# Mutating a nanobody against a Sebaldella antibiotic biosynthesis monooxygenase

Target, antibiotic biosynthesis monooxygenase from Sebaldella: MVVVTAKMFFNQGKLKEAENILKELIEKTNQEDGCIEYKSYLSNSSSDEIVIIEKWESQAHLDAHMKTKHFTELLPKIGEMCSKKTEISVYSPLI

Starting nanobody (numbered sequentially, like the target): QVQLVESGGGLVQAGGSLRLSCAASGFTIKHYDMGWYRQAPGKEREFVAAINDDGGSTYYADSVKGRFTISRDNAKNTVYLQMNSLKPEDTAVYYCAVILGRLGGRPYGVIYWGQGTQVTVSS

The predicted pose of the binder on its target:
Amino acid sequence: MVVVTAKMFFNQGKLKEAENILKELIEKTNQEDGCIEYKSYLSNSSSDEIVIIEKWESQAHLDAHMKTKHFTELLPKIGEMCSKKTEISVYSPLI
Amino acid sequence: QVQLVESGGGLVQAGGSLRLSCAASGFTIKHYDMGWYRQAPGKEREFVAAINDDGGSTYYADSVKGRFTISRDNAKNTVYLQMNSLKPEDTAVYYCAVILGRLGGRPYGVIYWGQGTQVTVSS
Repeated sequence: MVVVTAKMFFNQGKLKEAENILKELIEKTNQEDGCIEYKSYLSNSSSDEIVIIEKWESQAHLDAHMKTKHFTELLPKIGEMCSKKTEISVYSPLI
Repeated sequence: QVQLVESGGGLVQAGGSLRLSCAASGFTIKHYDMGWYRQAPGKEREFVAAINDDGGSTYYADSVKGRFTISRDNAKNTVYLQMNSLKPEDTAVYYCAVILGRLGGRPYGVIYWGQGTQVTVSS
């Protein structure tokens, strides 16, 4: 199992515009083979910051995710609303 | 309007050098990782090199390590690719890219693509 956190930083006021695109990305991603969990969370310290927490059965499933139409078409649209790069971290289960 | 315009491509003999430039307009690159990709005829676009937002870390495809150097000048809103010891296998259209984030060393999504510049390496 591979766990990913993707922390995204939005330009002021842009997160609300991104919500429908994020919803579509999440819905389609949760239908992918090997997607255990794919959920977005709002930061308690900034109204313009979110994290997407992802759980994949394997690295191969994560690699396939990054090639899907919904990833390649929707993620750039979300990225255009960001103020800086997305911070990506990868984890293995500890316990 | 966001634009990435590559320049510096051309025809060069094997063993030669070229320096590619990518000038960005319509946004500032200083908050983003930047990368170079290439696409040879009949092949998928492949990753070449990436550099983080402040220039402190770089990552290269195995096929170009030791020969290519990515750099950036945030004051000029420009990214560079120094290509040394060029081989016929390096023949491709080279694309500058704004990278959304990085998974380990490799890109995690591309926000914007450049127009591309042709590099042709003759034997």

Every structure here is a prediction, and every verdict on binding is computed from those structures rather than measured.

## Design 1: Tyr32Glu

What happens when a tyrosine in the nanobody's CDR1 becomes glutamate?

Result: The model predicts a large loss, so the starting design remains the parent. Tyr32 lies against the target loop at Ser83, Lys84 and Lys85 and hydrogen bonds to the Cys82 backbone. With glutamate, the nanobody cannot be placed reliably. An acid might seem to suit those lysines, but the loop apparently needs a broad ring surface.

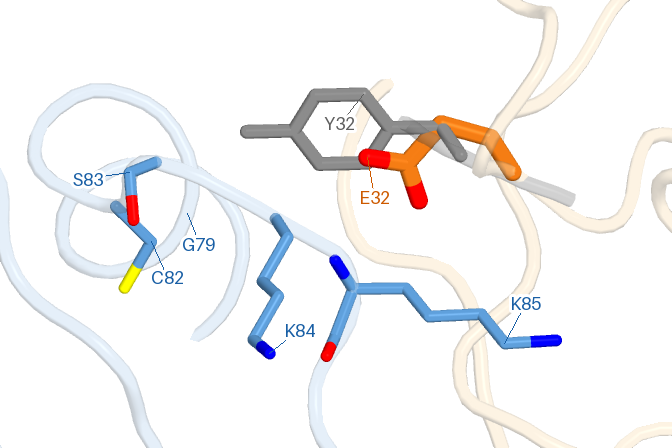
Tyr32Glu beside the target's Cys82 to Lys85, with the old side chain gray, the new one orange and target residues blue. Dashes in these pictures mark polar contacts in a single prediction; the text follows the consensus of the predictions, so the two can differ.

## Design 2: Asp53Tyr + Tyr112Arg

How does the nanobody fare with tyrosine at 53 in CDR2 and arginine at 112 in CDR3?

Result: It is expected to be a weaker binder, and the parent stays. Asp53 forms a salt bridge with the target's Lys85, which Tyr53 only grazes. Arg112 replaces ring contact with a salt bridge to the target's Glu80, while the nanobody's Ile111 loses touch with that glutamate. Either mutation could be responsible.

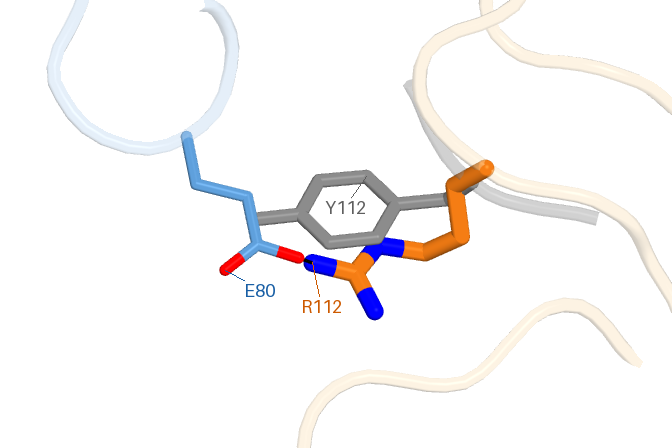
Tyr112Arg next to the target's Glu80.

## Design 3: Thr28Ser

Does removing a methyl group in CDR1 matter?

Result: Predicted binding is about the same, and Thr28 is kept. Neither threonine nor serine makes lasting contact with the target, which probably explains the indifference.

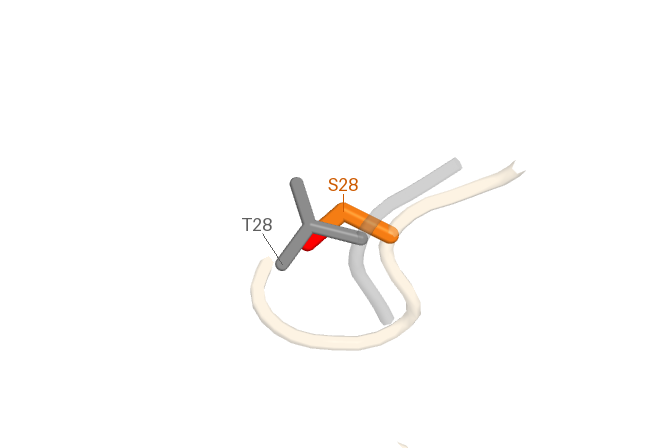
Thr28Ser, with no target residue close enough to draw.

## Design 4: Tyr112Ser

What if position 112 keeps a hydroxyl but loses its ring?

Result: This is predicted to weaken binding and is dropped. Tyr112 rests against Glu80 on a target helix, whereas serine makes no consistent contact. Neighboring Ile111 also loses Glu80, suggesting that the tyrosine helps hold this part of CDR3 against the helix.

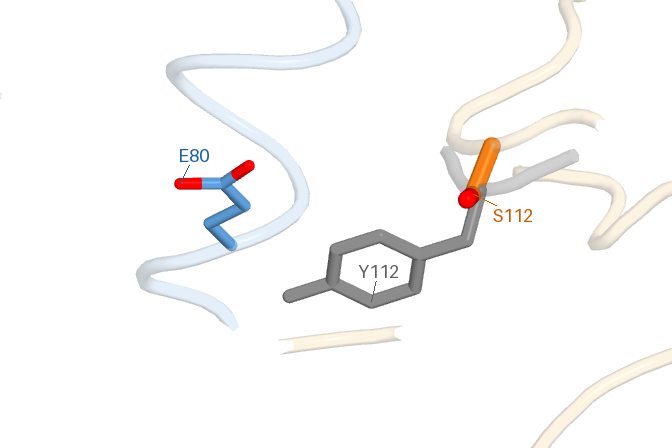
Tyr112Ser and the target's Glu80.

## Design 5: Ile111Val

What does shortening this CDR3 side chain by one carbon do?

Result: The nanobody is far less likely to bind, by the model, so Ile111 stays. Isoleucine covers the target's Gly79 and Glu80, and the valine variant has no dependable docked position. Glycine leaves a helix surface open to a nonpolar partner, and valine may fall short of it, though the contacts do not explain so large an effect.

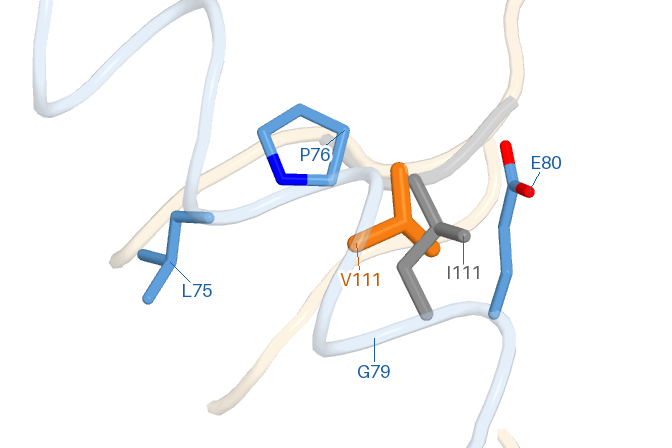
Ile111Val near the target's Leu75, Pro76, Gly79 and Glu80, with the variant laid onto the parent's pose.

## Design 6: Tyr32Trp

How does a larger aromatic fare in CDR1?

Result: A predicted gain, and this design becomes the parent. Trp32 gives up tyrosine's hydrogen bond to the target's Cys82 backbone, but lies along the whole stretch from Cys82 to Lys85. Taken with the glutamate result, this suggests that covering the loop with a flat surface matters more than that bond.

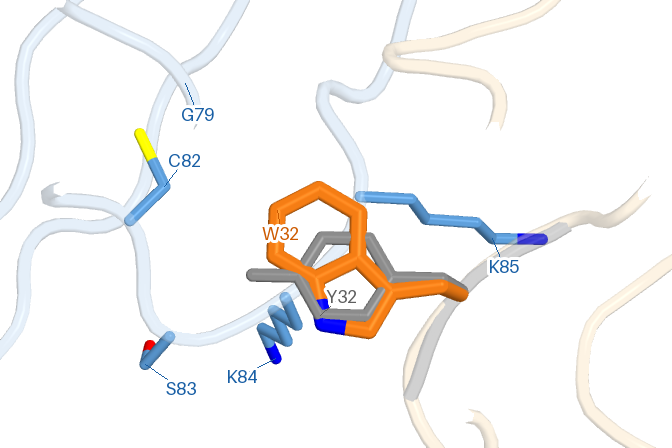
Tyr32Trp alongside the target loop from Cys82 to Lys85.

## Design 7: Gly109Trp

What comes of replacing a CDR3 glycine with tryptophan?

Result: Expected binding hardly changes, and the mutation is not carried forward. Gly109 only brushes the target's Phe71. Trp109 meets Leu62, Asp63, Met66 and Ile88 and hydrogen bonds to Asp63, but the nanobody now docks differently. The new contacts therefore belong to another arrangement and cannot simply be added to the old ones.

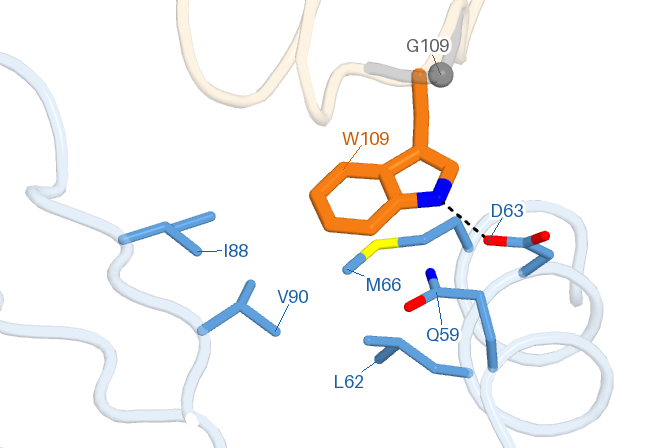
Gly109Trp near the target's Leu62, Asp63, Met66 and Ile88, with the parent laid onto the new pose.

## Design 8: Gly101Asn + Leu103Val

What if one CDR3 residue grows while another shrinks?

Result: The pair is expected to hurt badly, and the parent stands. Asn101 presses against the target's Thr86 and Ile88, which glycine only skims. Leu103 spans helix residues Leu62 and Met66 and strand residues Ile88 and Val90, but valine reaches only the strand. The nanobody's Leu100 also loses the target's Met8, although Ile111 gains Pro76. Lost nonpolar contact and crowding at 101 are both plausible causes.

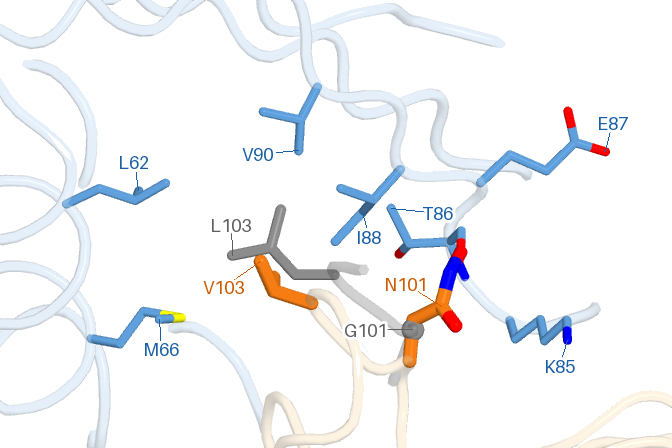
Gly101Asn + Leu103Val among the target's Leu62, Met66, Thr86, Ile88 and Val90.

## Design 9: Ile111Gln

How does a polar side chain do at 111?

Result: Binding is predicted to weaken, so isoleucine remains. Gln111 keeps the target's Gly79, loses Glu80, and both touches Pro76 and hydrogen bonds to its backbone. Elsewhere in CDR3, Leu100 loses side-chain contact with the target's Met8 and Thr86, and Leu103 with Ile88. The new bond seems poor compensation for a looser loop.

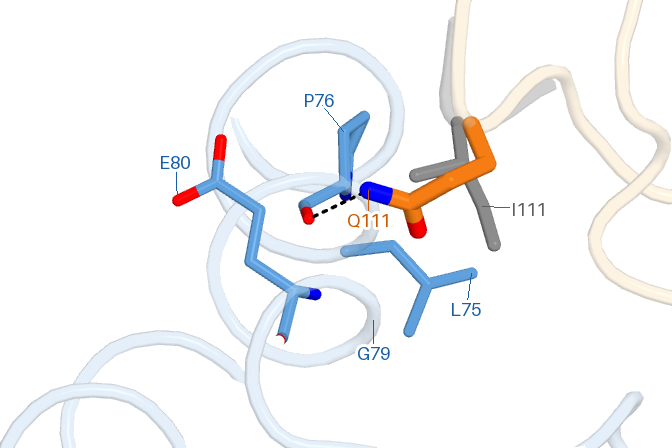
Ile111Gln beside the target's Pro76, Gly79 and Glu80.

## Design 10: Arg106Lys

Does it matter which basic residue occupies 106 in CDR3?

Result: The prediction is essentially level, and the parent is unchanged. Arg106 forms a salt bridge with Asp63 on a target helix, while lysine finds no stable partner. That particular bridge appears dispensable, at least when the positive charge remains.

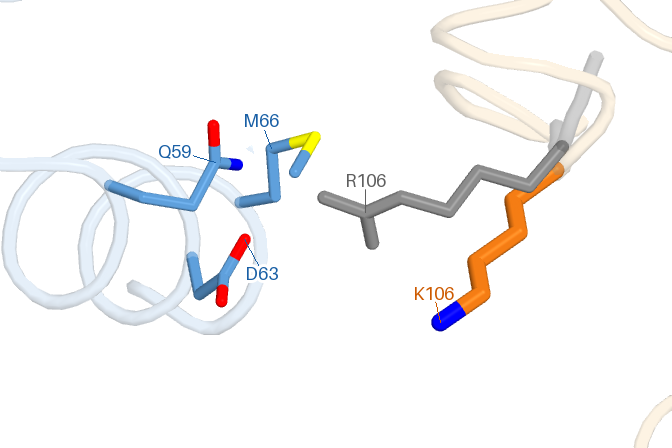
Arg106Lys near the target's Gln59, Asp63 and Met66.

## Design 11: Tyr112Phe

What if position 112 keeps its ring but loses the hydroxyl?

Result: A predicted loss, so Tyr112 is retained. Phenylalanine still leans on the target's Glu80, but the nanobody's Leu100 loses Met8 and its Tyr108 loses Leu75. The loop may sit a little differently, though the contacts do not show why the hydroxyl should matter.

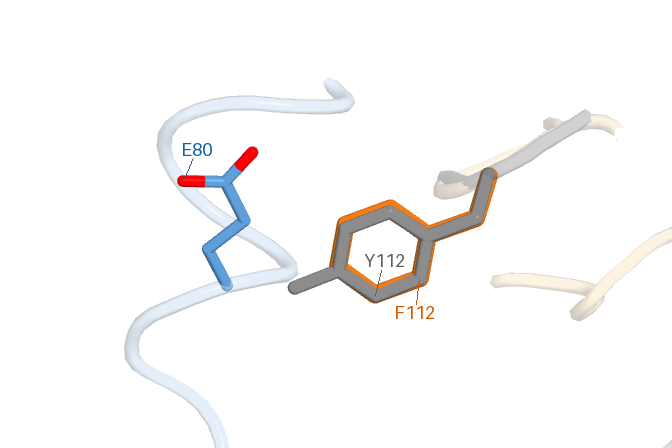
Tyr112Phe against the target's Glu80.

## Design 12: Asn52Asp

What does another negative charge in CDR2 do?

Result: It is expected to make little difference and is not adopted. Both residues sit at the fringe of the target's Lys85. The nanobody's Asp33 and Asp53 already pair with that lysine, and the new acid seems too peripheral to join them.

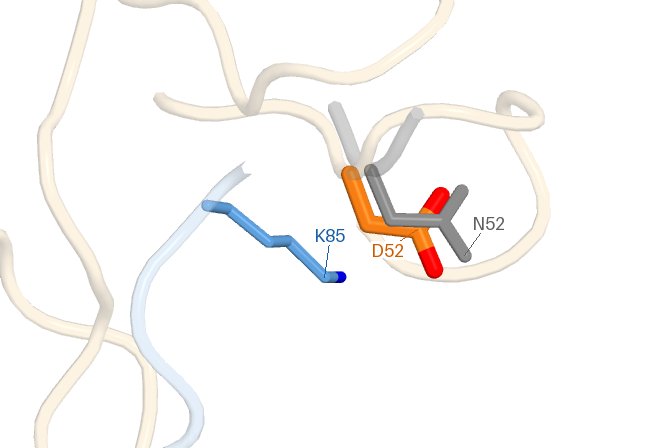
Asn52Asp near the target's Lys85.

## Design 13: Asp53Gln + Arg106Tyr

What happens when charged residues in CDR2 and CDR3 both become neutral?

Result: This design is less likely to bind, by the model, and is set aside. Gln53 still touches the target's Lys85 but cannot form a salt bridge, and Tyr106 loses the bridge to Asp63. Since Arg106Lys gives up the latter without penalty, suspicion falls on position 53, but neither mutation is tested alone.

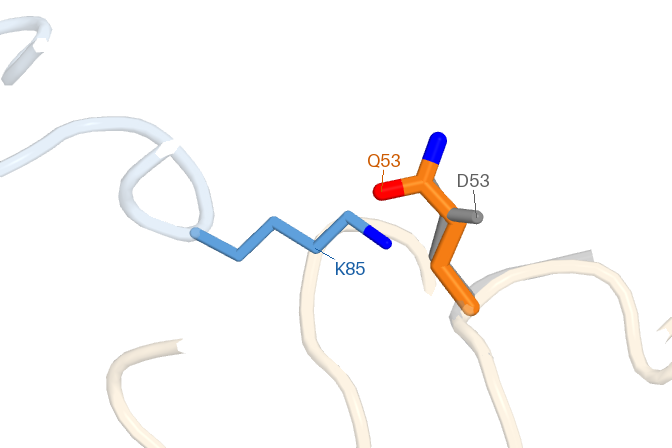
Asp53Gln beside the target's Lys85.

## Design 14: Arg106Asp

How does the design respond to reversing the charge at 106?

Result: It is expected to be a much weaker binder, so Arg106 stays. Aspartate makes no lasting target contact, and the nanobody adopts a different pose. Losing the salt bridge is an unlikely explanation by itself, given the lysine result. Repulsion from the target's Asp63 is a better guess.

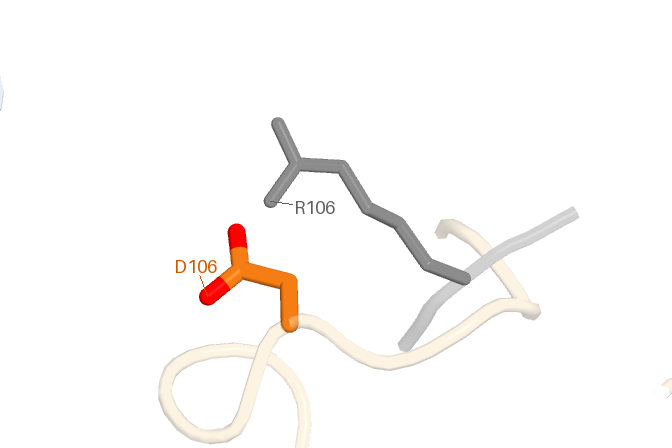
Arg106Asp with the parent laid onto the new pose and no target residue close enough to draw.

## Design 15: Ile111Tyr

What does an aromatic ring do at 111?

Result: The mutation is expected to hurt and is discarded. Tyr111 keeps the target's Gly79, trades Glu80 for Leu75 and hydrogen bonds to Thr86, while the nanobody's Tyr112 gains a bond to the Glu80 backbone. However, Leu100 loses the target's Met8, and Leu103 loses Leu62 and Met66. As with glutamine, new hydrogen bonds seem to come at the expense of nonpolar contacts elsewhere.

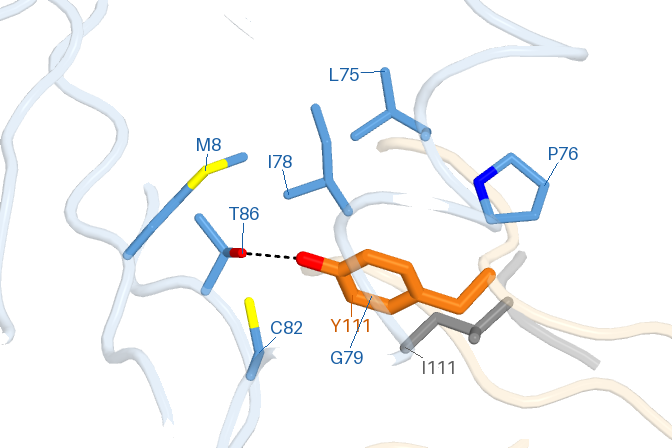
Ile111Tyr among the target's Leu75, Gly79 and Thr86.

## Design 16: Leu100Phe + Arg102Leu

How do a phenylalanine and a leucine fare together in CDR3?

Result: The pair is predicted to strengthen binding, giving a new parent. Phe100 preserves leucine's contacts with the target's Met8, Leu75 and Thr86, including the backbone hydrogen bond to Thr86, and extends to Gly79. Position 102 only grazes Ile88 before and after, and Leu103 loses the target's Leu62. Better filling of a largely nonpolar hollow by Phe100 is plausible, but removing arginine could also contribute.

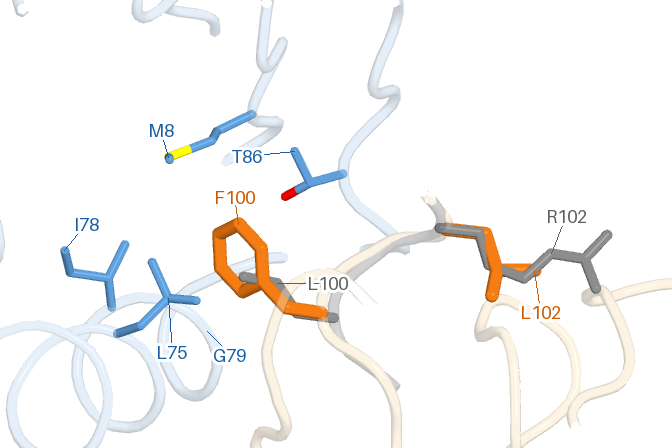
Leu100Phe + Arg102Leu with the target's Met8, Leu75, Gly79 and Thr86.

## Design 17: Leu103Tyr

What happens when leucine at 103 becomes tyrosine?

Result: This is expected to be a stronger binder, and the mutation is kept. In the parent, Leu103 rests on the target's strand residues Ile88 and Val90. Tyrosine retains both, reaches Met66 on the helix and hydrogen bonds to Gln59. Its ring seems well suited to spanning the nonpolar patch, with the hydroxyl meeting a polar rim.

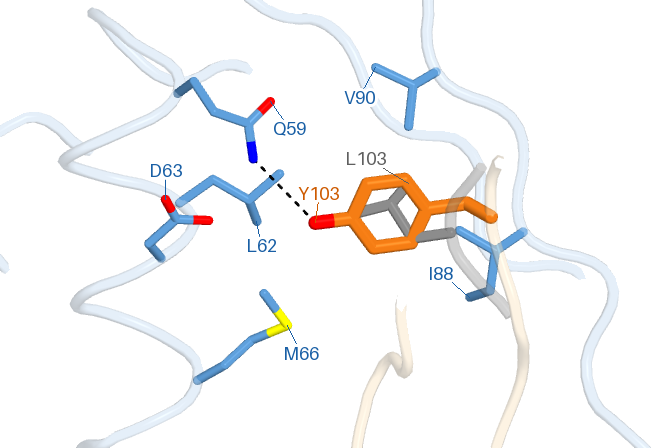
Leu103Tyr among the target's Gln59, Met66, Ile88 and Val90.

## The best design

The best design carries Tyr32Trp + Leu100Phe + Arg102Leu + Leu103Tyr. Its interface is modelled with confidence, and it is predicted to bind far better than the starting nanobody.

Its sequence is: QVQLVESGGGLVQAGGSLRLSCAASGFTIKHWDMGWYRQAPGKEREFVAAINDDGGSTYYADSVKGRFTISRDNAKNTVYLQMNSLKPEDTAVYYCAVIFGLYGGRPYGVIYWGQGTQVTVSS

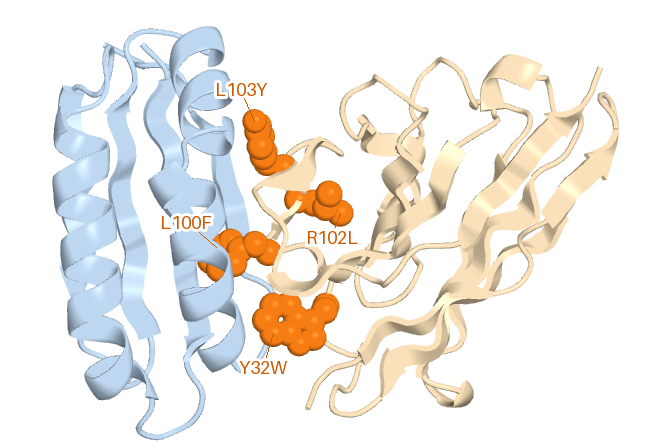
The final complex, with the target pale blue, the nanobody pale orange and side chains that differ from the start as orange spheres.

## What this target wants

Along the target's Cys82 to Lys85 loop, the predictions favor a broad aromatic at nanobody position 32, with tryptophan the best tried. The nanobody's His31 makes a backbone hydrogen bond to Lys85, while Asp33 and Asp53 supply complementary charge. Both designs that replace Asp53 are predicted losses, though each carries another mutation.

Across the target's helices and strands, the predictions favor large CDR3 side chains that preserve the pose: tyrosine at 103, and phenylalanine at 100 as tested with Leu102. Tyr108, never mutated, lies against the target's Met66, Phe71, Leu75 and Ile88 and hydrogen bonds to Glu54. Near the target's Gly79 and Glu80, the nanobody's Ile111 and Tyr112 outperform every replacement tried. Position 106 accepts either arginine or lysine.

The predictions argue against acids at 32 or 106, smaller side chains at 111 or 112, and Gly101Asn + Leu103Val. They also caution against a new hydrogen bond that costs nonpolar contact elsewhere in CDR3.